# Fitting a minibinder to an McjB domain protein

The starting design is a 64-residue helical minibinder that lays its third and fourth helices against the target, a microcin J25-processing protein McjB C-terminal domain-containing protein from Actinomycetes.

Target sequence: MSTHMVPESGIRLPMRKQVPARTAVAAARLLALLPPRHIRRALNLLRRGARPAGFQDALTARTAVISVSTRCAGGEGCLQRSLATAILCRMAGHWPQWCAGVRTQPLRAHAWVEVEGVPVGEPYPAHYFQLLVHVPEVPSERG

Starting design: EEEEELEEMKKYAKGHGEIGAKFLKALKEALKDEDEDDAKFYAVLAAIKNPEYAPFALFILKNQ

Predicted structure:
């Protein structure tokens, strides 16, 4: 029996949250069309000046991205989803670690975001994909 | 051994027409700049966009 019949309405974002999420998705679709070095440079530029993201900040952003974009909700949309999640976090003033990597059995590549080494909203544990590249978290100041 | 792996990547990319040519061109530019992160970034993003490029990403990972 479903235990989440009420949360179906919780997937619908209020308008004030839908606009930023749709903006991030649109920006991510355009960014994903660029050559990889331009994507890397754009992400590094976006990271500048941001505060560290908390895990819940990144999870909320990822959930919003998925709720407004069926492509980002699907398995083949991981690049656009991860980019939109990072962009939305940045629009809120934070930056998670943006990651991409591979696994060998099966041989697959994936893109995702992490906070403090923990993949955000992914169905896989840490290190399921071997990290190949990242745009790192913003370190905490003298914490 | 690096030459053999690069040759394997060239052979694989050659079989993929325009996409393979773009991958090789971008990879050569990244390696000419001696920016290892650009090469890694290109390889993994290419593999995400087209799974046929996954061997290129694996090649880079094995040479970390």
């Amino acid at each position: 029996m479903s235990t989440h019949m009420v949360p179906e309405s919780g997937i619908r974002l209020p308008m004030r949250k839908q606009v930023p999420a749709r903006t991030a998705v649109a920006a991510a679709r355009l960014l994903a069309l660029l050559p990889p070095r331009h994507i890397r440079r754009a992400l590094n530029l976006l990271r500048r000046g941001a505060r560290p993201a908390g895990f819940q900040d990144a999870l909320t952003a990822r959930t919003a991205v998925i709720s407004v974009s069926t492509r980002c909700a699907g398995g083949e949309g991981c690049l656009q989803r991860s980019l939109a999640t990072a962009i939305l976090c940045r629009m809120a003033g934070h930056w998670p670690q943006w990651c991409a990597g591979v696994r060998t059995q099966p041989l697959r590549a994936h893109a995702w975001v992490e906070v403090e080494g923990v993949p955000v909203g992914e169905p896989y544990p840490a290190h399921y994909f071997q990290l190949l590249v990242h745009v790192p978290e913003v370190p905490s100041e003298r914490g | 051994e690096e030459e053999e792996e690069l040759e394997e990547m060239k052979k694989y990319a050659k079989g993929h027409g325009e996409i393979g040519a773009k991958f090789l061109k971008a990879l050569k530019e990244a390696l000419k700049d001696e920016d290892e992160d650009d090469a890694k970034f290109y390889a993994v993003l290419a593999a995400i966009k087209n799974p046929e490029y996954a061997p290129f990403a694996l090649f880079i990972l094995k040479n970390q």

The binder's third helix presses hydrophobic side chains onto the target's helices and strands, while aspartates near its start pair with target Arg40. The fourth helix covers target Val102, Leu107 and Leu132.

All structures and binding effects here are computed predictions, not experimental measurements. Each candidate is made from, and compared with, the best design so far. Mutated residues always belong to the binder, and the partners they touch to the target.

## 1. Positions 38, 44 and 55

Q: Asp38 forms a salt bridge with target Arg40, Val44 sits against Ala100, Gly101, Leu132 and Val133, and Pro55 touches Leu107. What follows from Asp38 to Glu, Val44 to Phe and Pro55 to Glu?

A: The candidate is predicted to weaken binding. Glu38 trades the salt bridge for target Pro36 and Arg37, Phe44 shifts toward Ala109, His110 and Ala111, and Glu55 still meets Leu107. Binder Leu45 and Ile48 lose contacts, suggesting that the ring crowds its neighbours.

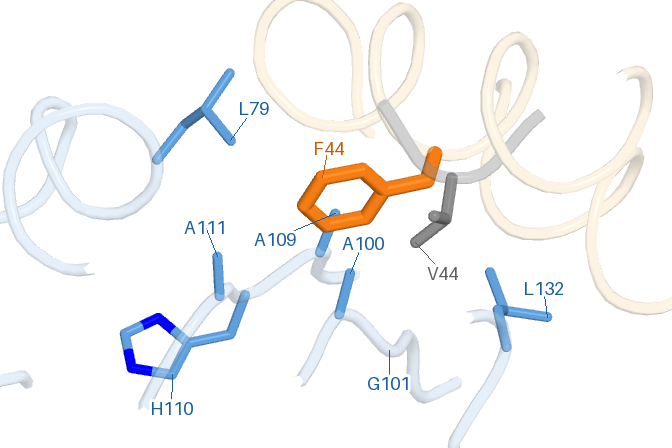
Val44 to Phe, with the old side chain gray, the new one orange and target residues, including Ala100 and His110, blue. Throughout, dashed lines are the polar contacts of just the one model drawn; the text counts only contacts that most of the models share.

## 2. Positions 42, 49 and 57

Q: Tyr42 rests on target Pro36, and Ala57 grazes Val102 and Leu132. Lys49 touches Leu79 and hydrogen-bonds to the backbone of Ala32 and Leu34. How do Tyr42 to Phe, Lys49 to Phe and Ala57 to Ile fare?

A: They come out behind in the prediction, with no reliable placement of the binder. Phenylalanine cannot donate lysine's hydrogen bonds, which may contribute.

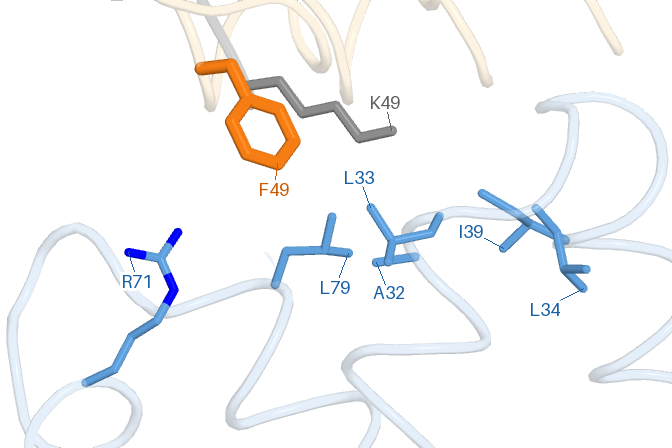
Lys49 to Phe beside target Ala32, Leu34 and Leu79.

## 3. Positions 35, 37 and 45

Q: Asp35 and Asp37 both pair with target Arg40, while Leu45 nestles against Pro36, Ile39 and Trp98. What about Asp35 to Gly, Asp37 to Glu and Leu45 to Ala?

A: Binding is predicted to weaken, and the bound arrangement is uncertain. Removing a charge and shrinking a hydrophobic side chain could both be costly.

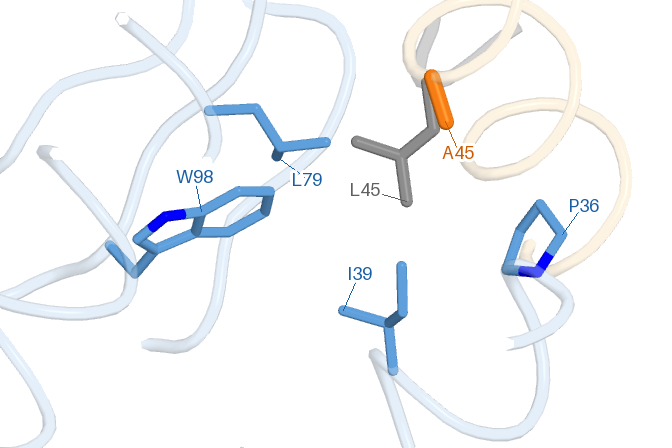
Leu45 to Ala near target Pro36, Ile39 and Trp98.

## 4. Position 49

Q: Lys49 donates hydrogen bonds to the target backbone and leans on Leu79. What does Lys49 to Arg do alone?

A: Predicted binding is about the same, so the starting design stays. Arginine loses the Leu79 contact but keeps the bonds to Ala32 and Leu34, so either long donor seems to serve.

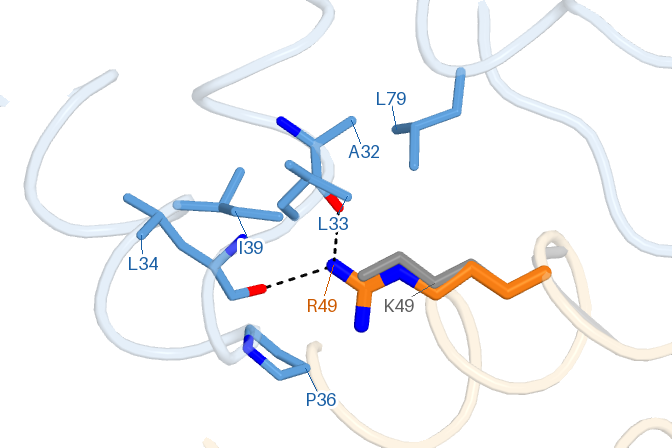
Lys49 to Arg with target Ala32, Leu34 and Leu79.

## 5. Positions 45, 48 and 58

Q: Leu45 meets target Pro36, Ile39 and Trp98, Ile48 lies along Ala109 to Ala111, and Leu58 touches Leu107. What comes of Leu45 to Met, Ile48 to Met and Leu58 to Ile?

A: This candidate falls behind in the prediction, and its contacts cannot be assigned. Every replacement is still hydrophobic, which hints that shape matters too.

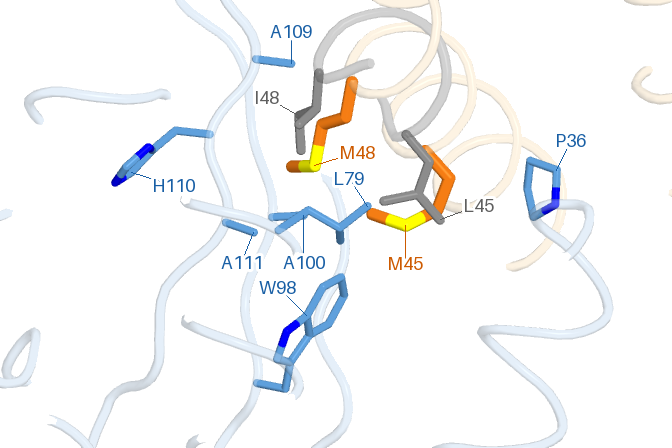
Ile48 to Met and Leu45 to Met among target Pro36, Trp98 and His110.

## 6. Positions 54, 57 and 61

Q: Ala54 touches target Leu107, Ala57 skims Val102 and Leu132, and Leu61 covers Val102, Gln130 and Leu132. How does the design respond to Ala54 to Ile, Ala57 to Gln and Leu61 to Gln?

A: The mutations are predicted to weaken binding. No dependable pose emerges, but polar glutamines may suit this largely hydrophobic patch poorly.

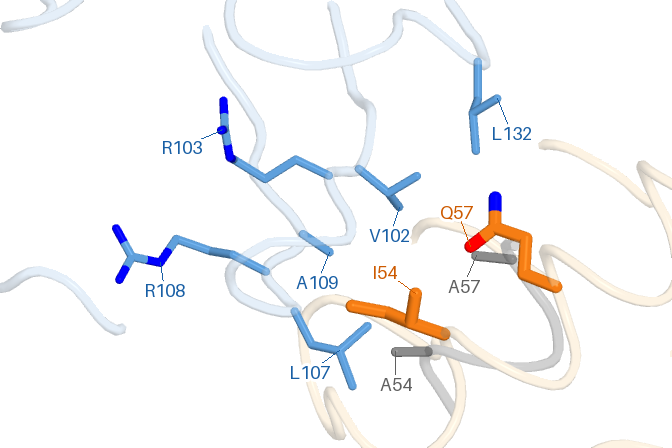
Ala54 to Ile and Ala57 to Gln near target Val102, Leu107 and Leu132.

## 7. Positions 47 and 58

Q: Ala47 only brushes target Ala109, and Leu58 rests on Leu107. What happens with Ala47 to Leu and Leu58 to Val?

A: The pair comes out behind in the prediction, without a trustworthy structure. Leucine might lack room, or the shorter valine might lack reach.

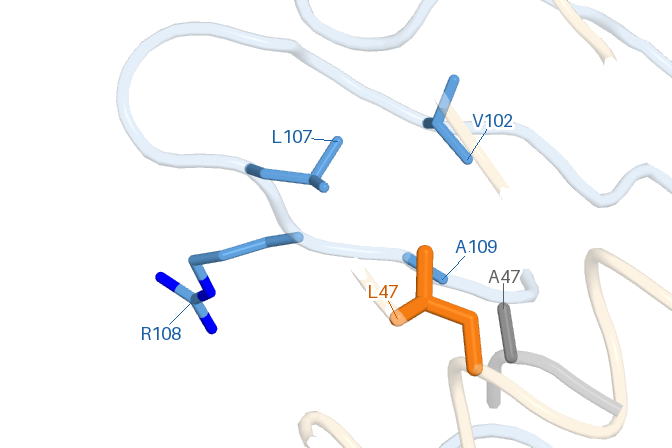
Ala47 to Leu beside target Val102, Leu107 and Ala109.

## 8. Positions 37 and 64

Q: Asp37 forms a salt bridge with target Arg40, and the terminal Gln64 hardly reaches Leu131 and Leu132. Where do Asp37 to Ser and Gln64 to Glu lead?

A: Weaker binding is predicted. The binder's position is unresolved, so contacts cannot tell which mutation is responsible.

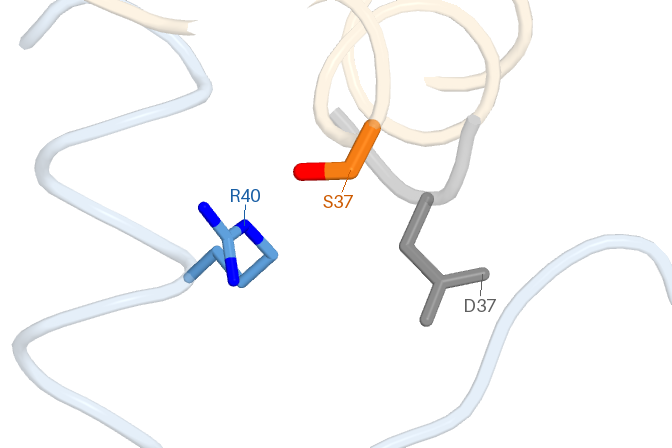
Asp37 to Ser next to target Arg40.

## 9. Positions 42, 57 and 61

Q: Tyr42 contacts target Pro36, and Ala57 borders the Val102, Gln130 and Leu132 patch beneath Leu61. What is the effect of Tyr42 to Phe, Ala57 to Gln and Leu61 to Lys?

A: The prediction puts this candidate far behind and offers no convincing pose. As in candidate 6, polar groups at 57 and 61 are suspects, and burying a lysine's charge could be especially costly.

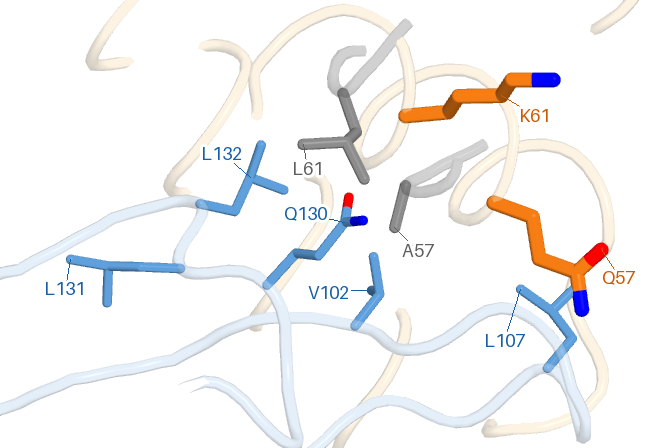
Leu61 to Lys and Ala57 to Gln, laid onto the earlier design's pose, near target Val102, Gln130 and Leu132.

## 10. Positions 41 and 54

Q: Phe41 lies against target Arg40, Trp98 and Val133, and Ala54 against Leu107. How do Phe41 to Trp and Ala54 to Leu compare?

A: They are predicted to strengthen binding, and both are carried forward. Trp41 keeps the old partners and adds target Ile39, Leu43 and Val135. Leu54 adds Arg108 and Ala109, although binder Pro55 leaves Leu107. Both larger side chains probably fill unused space, but their contributions cannot be separated.

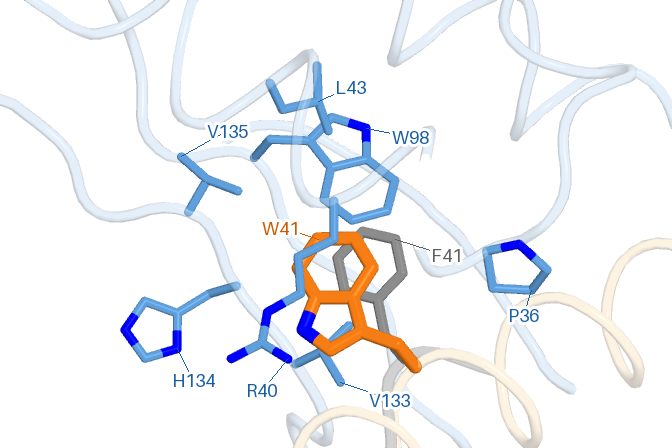
Phe41 to Trp among target Arg40, Leu43, Trp98 and Val135.

## 11. Positions 41 and 49

Q: Trp41 now spans a target helix and neighbouring strands, while Lys49 bonds to the Ala32 backbone and touches Leu79. What results from Trp41 to Phe with Lys49 to Tyr?

A: Binding is predicted to weaken sharply. Tyr49 keeps both partners, whereas Phe41 loses target Leu43 and Val135. That points toward the smaller ring at 41, though the tyrosine may share the blame.

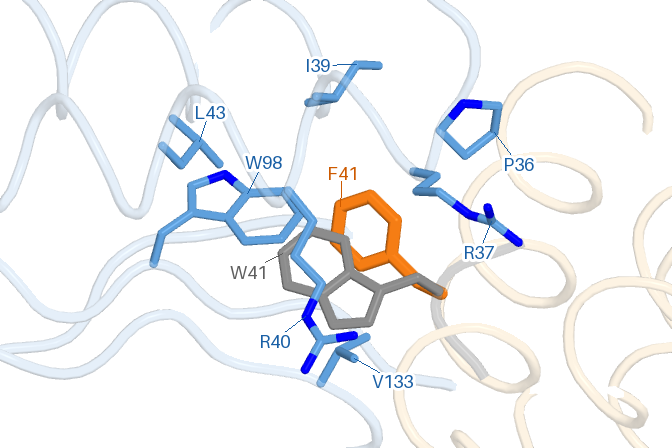
Trp41 to Phe with target Leu43, Trp98 and Val133.

## 12. Positions 9, 37 and 49

Q: Met9 has no lasting target contact, Asp37 pairs with Arg40, and Lys49 meets Ala32 and Leu79. What do Met9 to Leu, Asp37 to Glu and Lys49 to Arg bring?

A: The candidate comes out ahead in the prediction and becomes the best design so far. Leu9 stays off the interface, Glu37 lies against Arg40 without a salt bridge, and Arg49 keeps the Ala32 bond. The binder's Ala30 backbone now bonds to target Arg37, binder Leu58 reaches Thr104 and binder Ile60 reaches Leu132, while binder Leu45 loses Ile39. A subtle reseating may explain the gain.

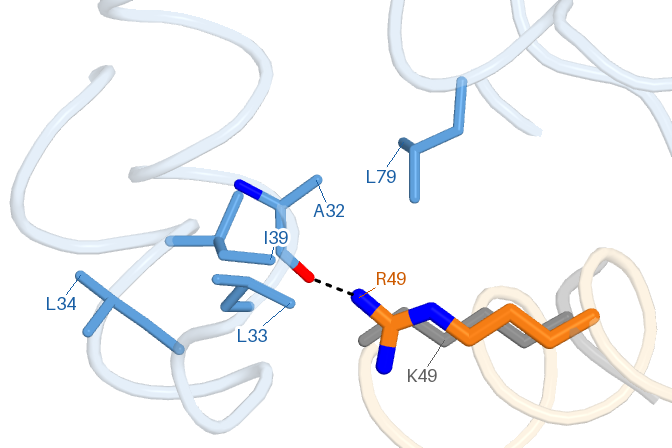
Lys49 to Arg near target Ala32, Leu34 and Leu79.

## 13. Positions 29 and 35

Q: Glu29 just grazes target Arg37, and Asp35 reaches from a loop to pair with Arg40. What about Glu29 to Asp and Asp35 to Ala?

A: Together they are predicted to weaken binding. Neither new residue holds a target contact, and binder Ala30 and Ile60 lose theirs. The missing salt bridge is a plausible cause.

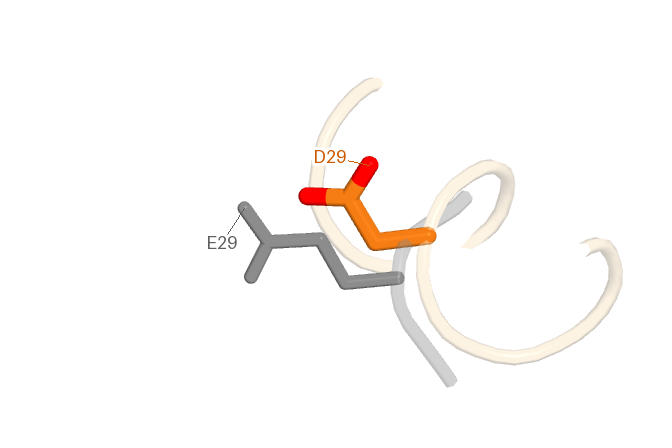
Glu29 to Asp, with no target residue close enough to draw.

## 14. Positions 38 and 48

Q: Asp38 now touches target Arg37 and pairs with Arg40 and Arg41, while Ile48 covers Ala109 to Ala111. How do Asp38 to Glu and Ile48 to Gln turn out?

A: They finish behind in the prediction. Glu38 loses the salt bridges despite keeping its charge, suggesting that length matters. Gln48 touches target Leu79 and Ala109 and bonds to the His110 backbone, which may not repay the loss of isoleucine's hydrophobic fit.

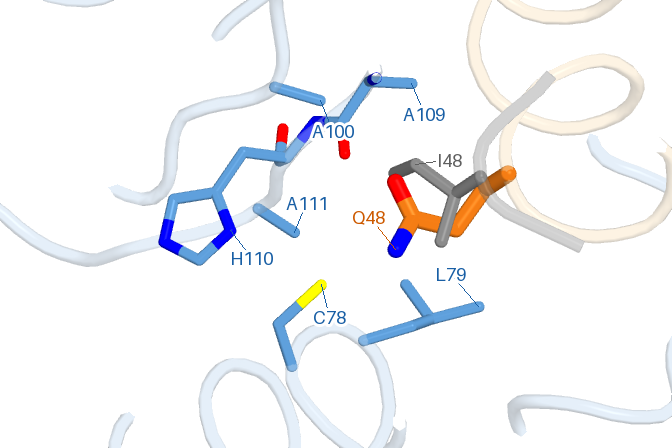
Ile48 to Gln beside target Leu79, Ala109 and His110.

## 15. Positions 38 and 61

Q: Asp38 engages those same target arginines, and Leu61 sits on Val102, Gln130 and Leu132. What follows from Asp38 to Ser and Leu61 to Ile?

A: Predicted binding weakens. Ile61 keeps the same partners, but Ser38 offers Arg40 only a hydrogen bond, and binder Asp35 loses its salt bridge too. Reduced charge pairing probably outweighs the contacts gained elsewhere.

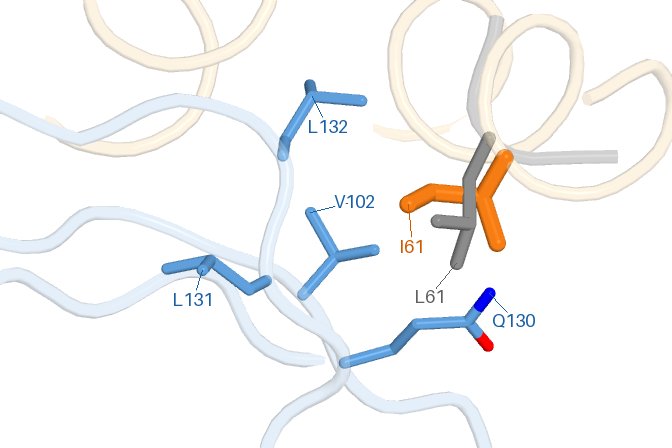
Leu61 to Ile against target Val102, Gln130 and Leu132.

## 16. Position 42

Q: Tyr42 rests its ring on target Pro36. What does Tyr42 to Phe do alone?

A: It is predicted to strengthen binding and joins the best design so far. Phe42 still rests on Pro36, so contacts do not explain the gain, though a nonpolar site may favor dropping the hydroxyl. This mutation also appears in candidates 2 and 9, where its companions may mask a benefit.

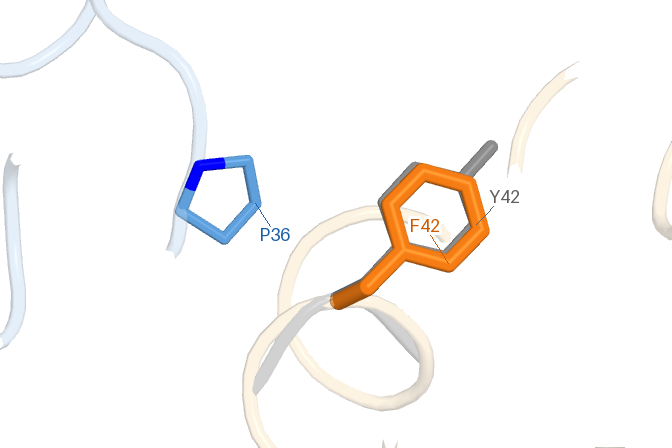
Tyr42 to Phe beside target Pro36.

## 17. Positions 38, 41 and 44

Q: Asp38 pairs with target Arg40, Trp41 fills the site around Leu43, Trp98 and Val135, and Val44 touches Ala100, Gly101, Leu132 and Val133. What happens with Asp38 to Glu, Trp41 to Arg and Val44 to Leu?

A: This candidate comes out far behind in the prediction. Leu44 keeps its partners, but binder positions 35 and 38 lose their salt bridges. The new arginine gives up much of tryptophan's packing and sits near target Arg40, where the like charges probably repel.

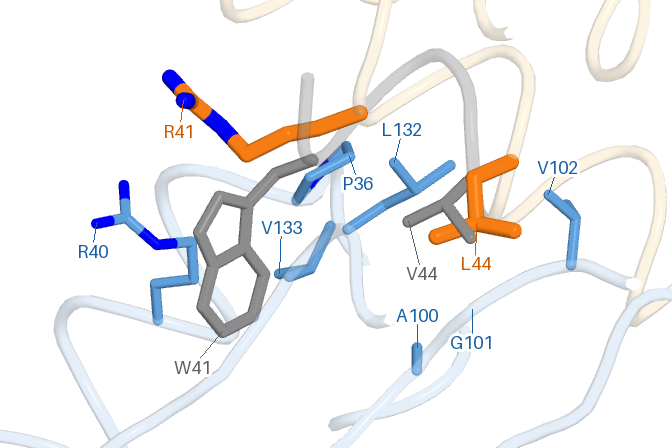
Trp41 to Arg and Val44 to Leu near target Arg40, Ala100 and Val133.

## 18. Positions 5, 16 and 62

Q: Glu5, His16 and Lys62 make no persistent target contact. What comes of Glu5 to Ala, His16 to Phe and Lys62 to Glu?

A: The prediction is essentially level, and none is kept. The replacements also stay off the target, which probably explains why.

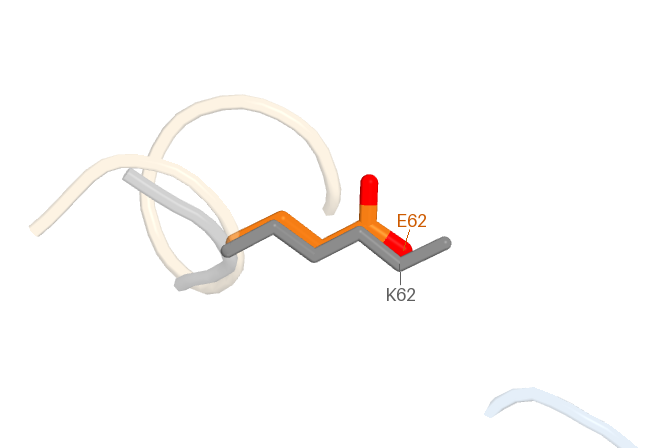
Lys62 to Glu, with no target residue near enough to show.

## 19. Position 40

Q: The binder's Lys40 lightly touches target Leu132 and Val133. How does Lys40 to Arg fare?

A: Predicted binding hardly changes, so lysine stays. Arginine makes the same glancing contacts, suggesting a peripheral role, although binder Lys32 loses touch with target Arg37.

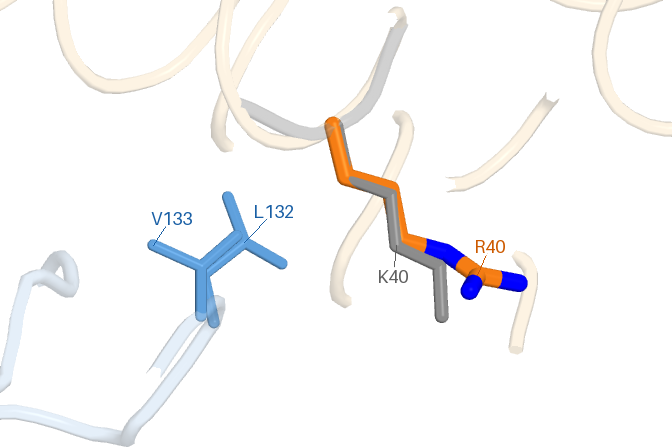
Binder Lys40 to Arg near target Leu132 and Val133.

## What this target wants

The best design overall is candidate 16, far ahead of the start in the prediction and with a confidently modelled interface. It carries Met9 to Leu, Asp37 to Glu, Phe41 to Trp, Tyr42 to Phe, Lys49 to Arg and Ala54 to Leu.

Final design: EEEEELEELKKYAKGHGEIGAKFLKALKEALKDEDEEDAKWFAVLAAIRNPEYLPFALFILKNQ

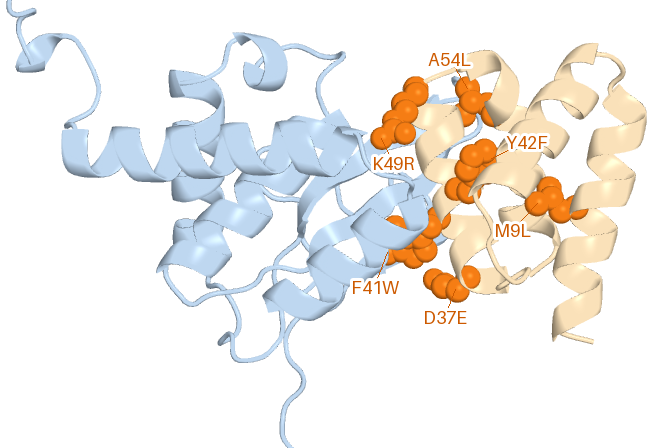
The final complex, with the target pale blue, the binder pale orange and side chains that differ from the start as orange spheres.

The predictions favor a closely fitted hydrophobic face on the binder's third helix: tryptophan at 41 reaching target Leu43, Trp98 and Val135, phenylalanine at 42 on Pro36, and the binder's aliphatic Val44, Leu45 and Ile48 alongside. On the fourth helix, they favor leucines at 54 and 58 around target Leu107, and at 61 over Val102 and Leu132.

At the edges, they favor aspartates at 35 and 38 facing target Arg40, and lysine or arginine at 49 bonding to the Ala32 backbone.

They disfavor positive charge at 41, polar residues at 48, 57 and 61, aromatic rings at 44 and 49, and replacing either of those aspartates. These warnings come from combined mutations, so each is an inference about its position.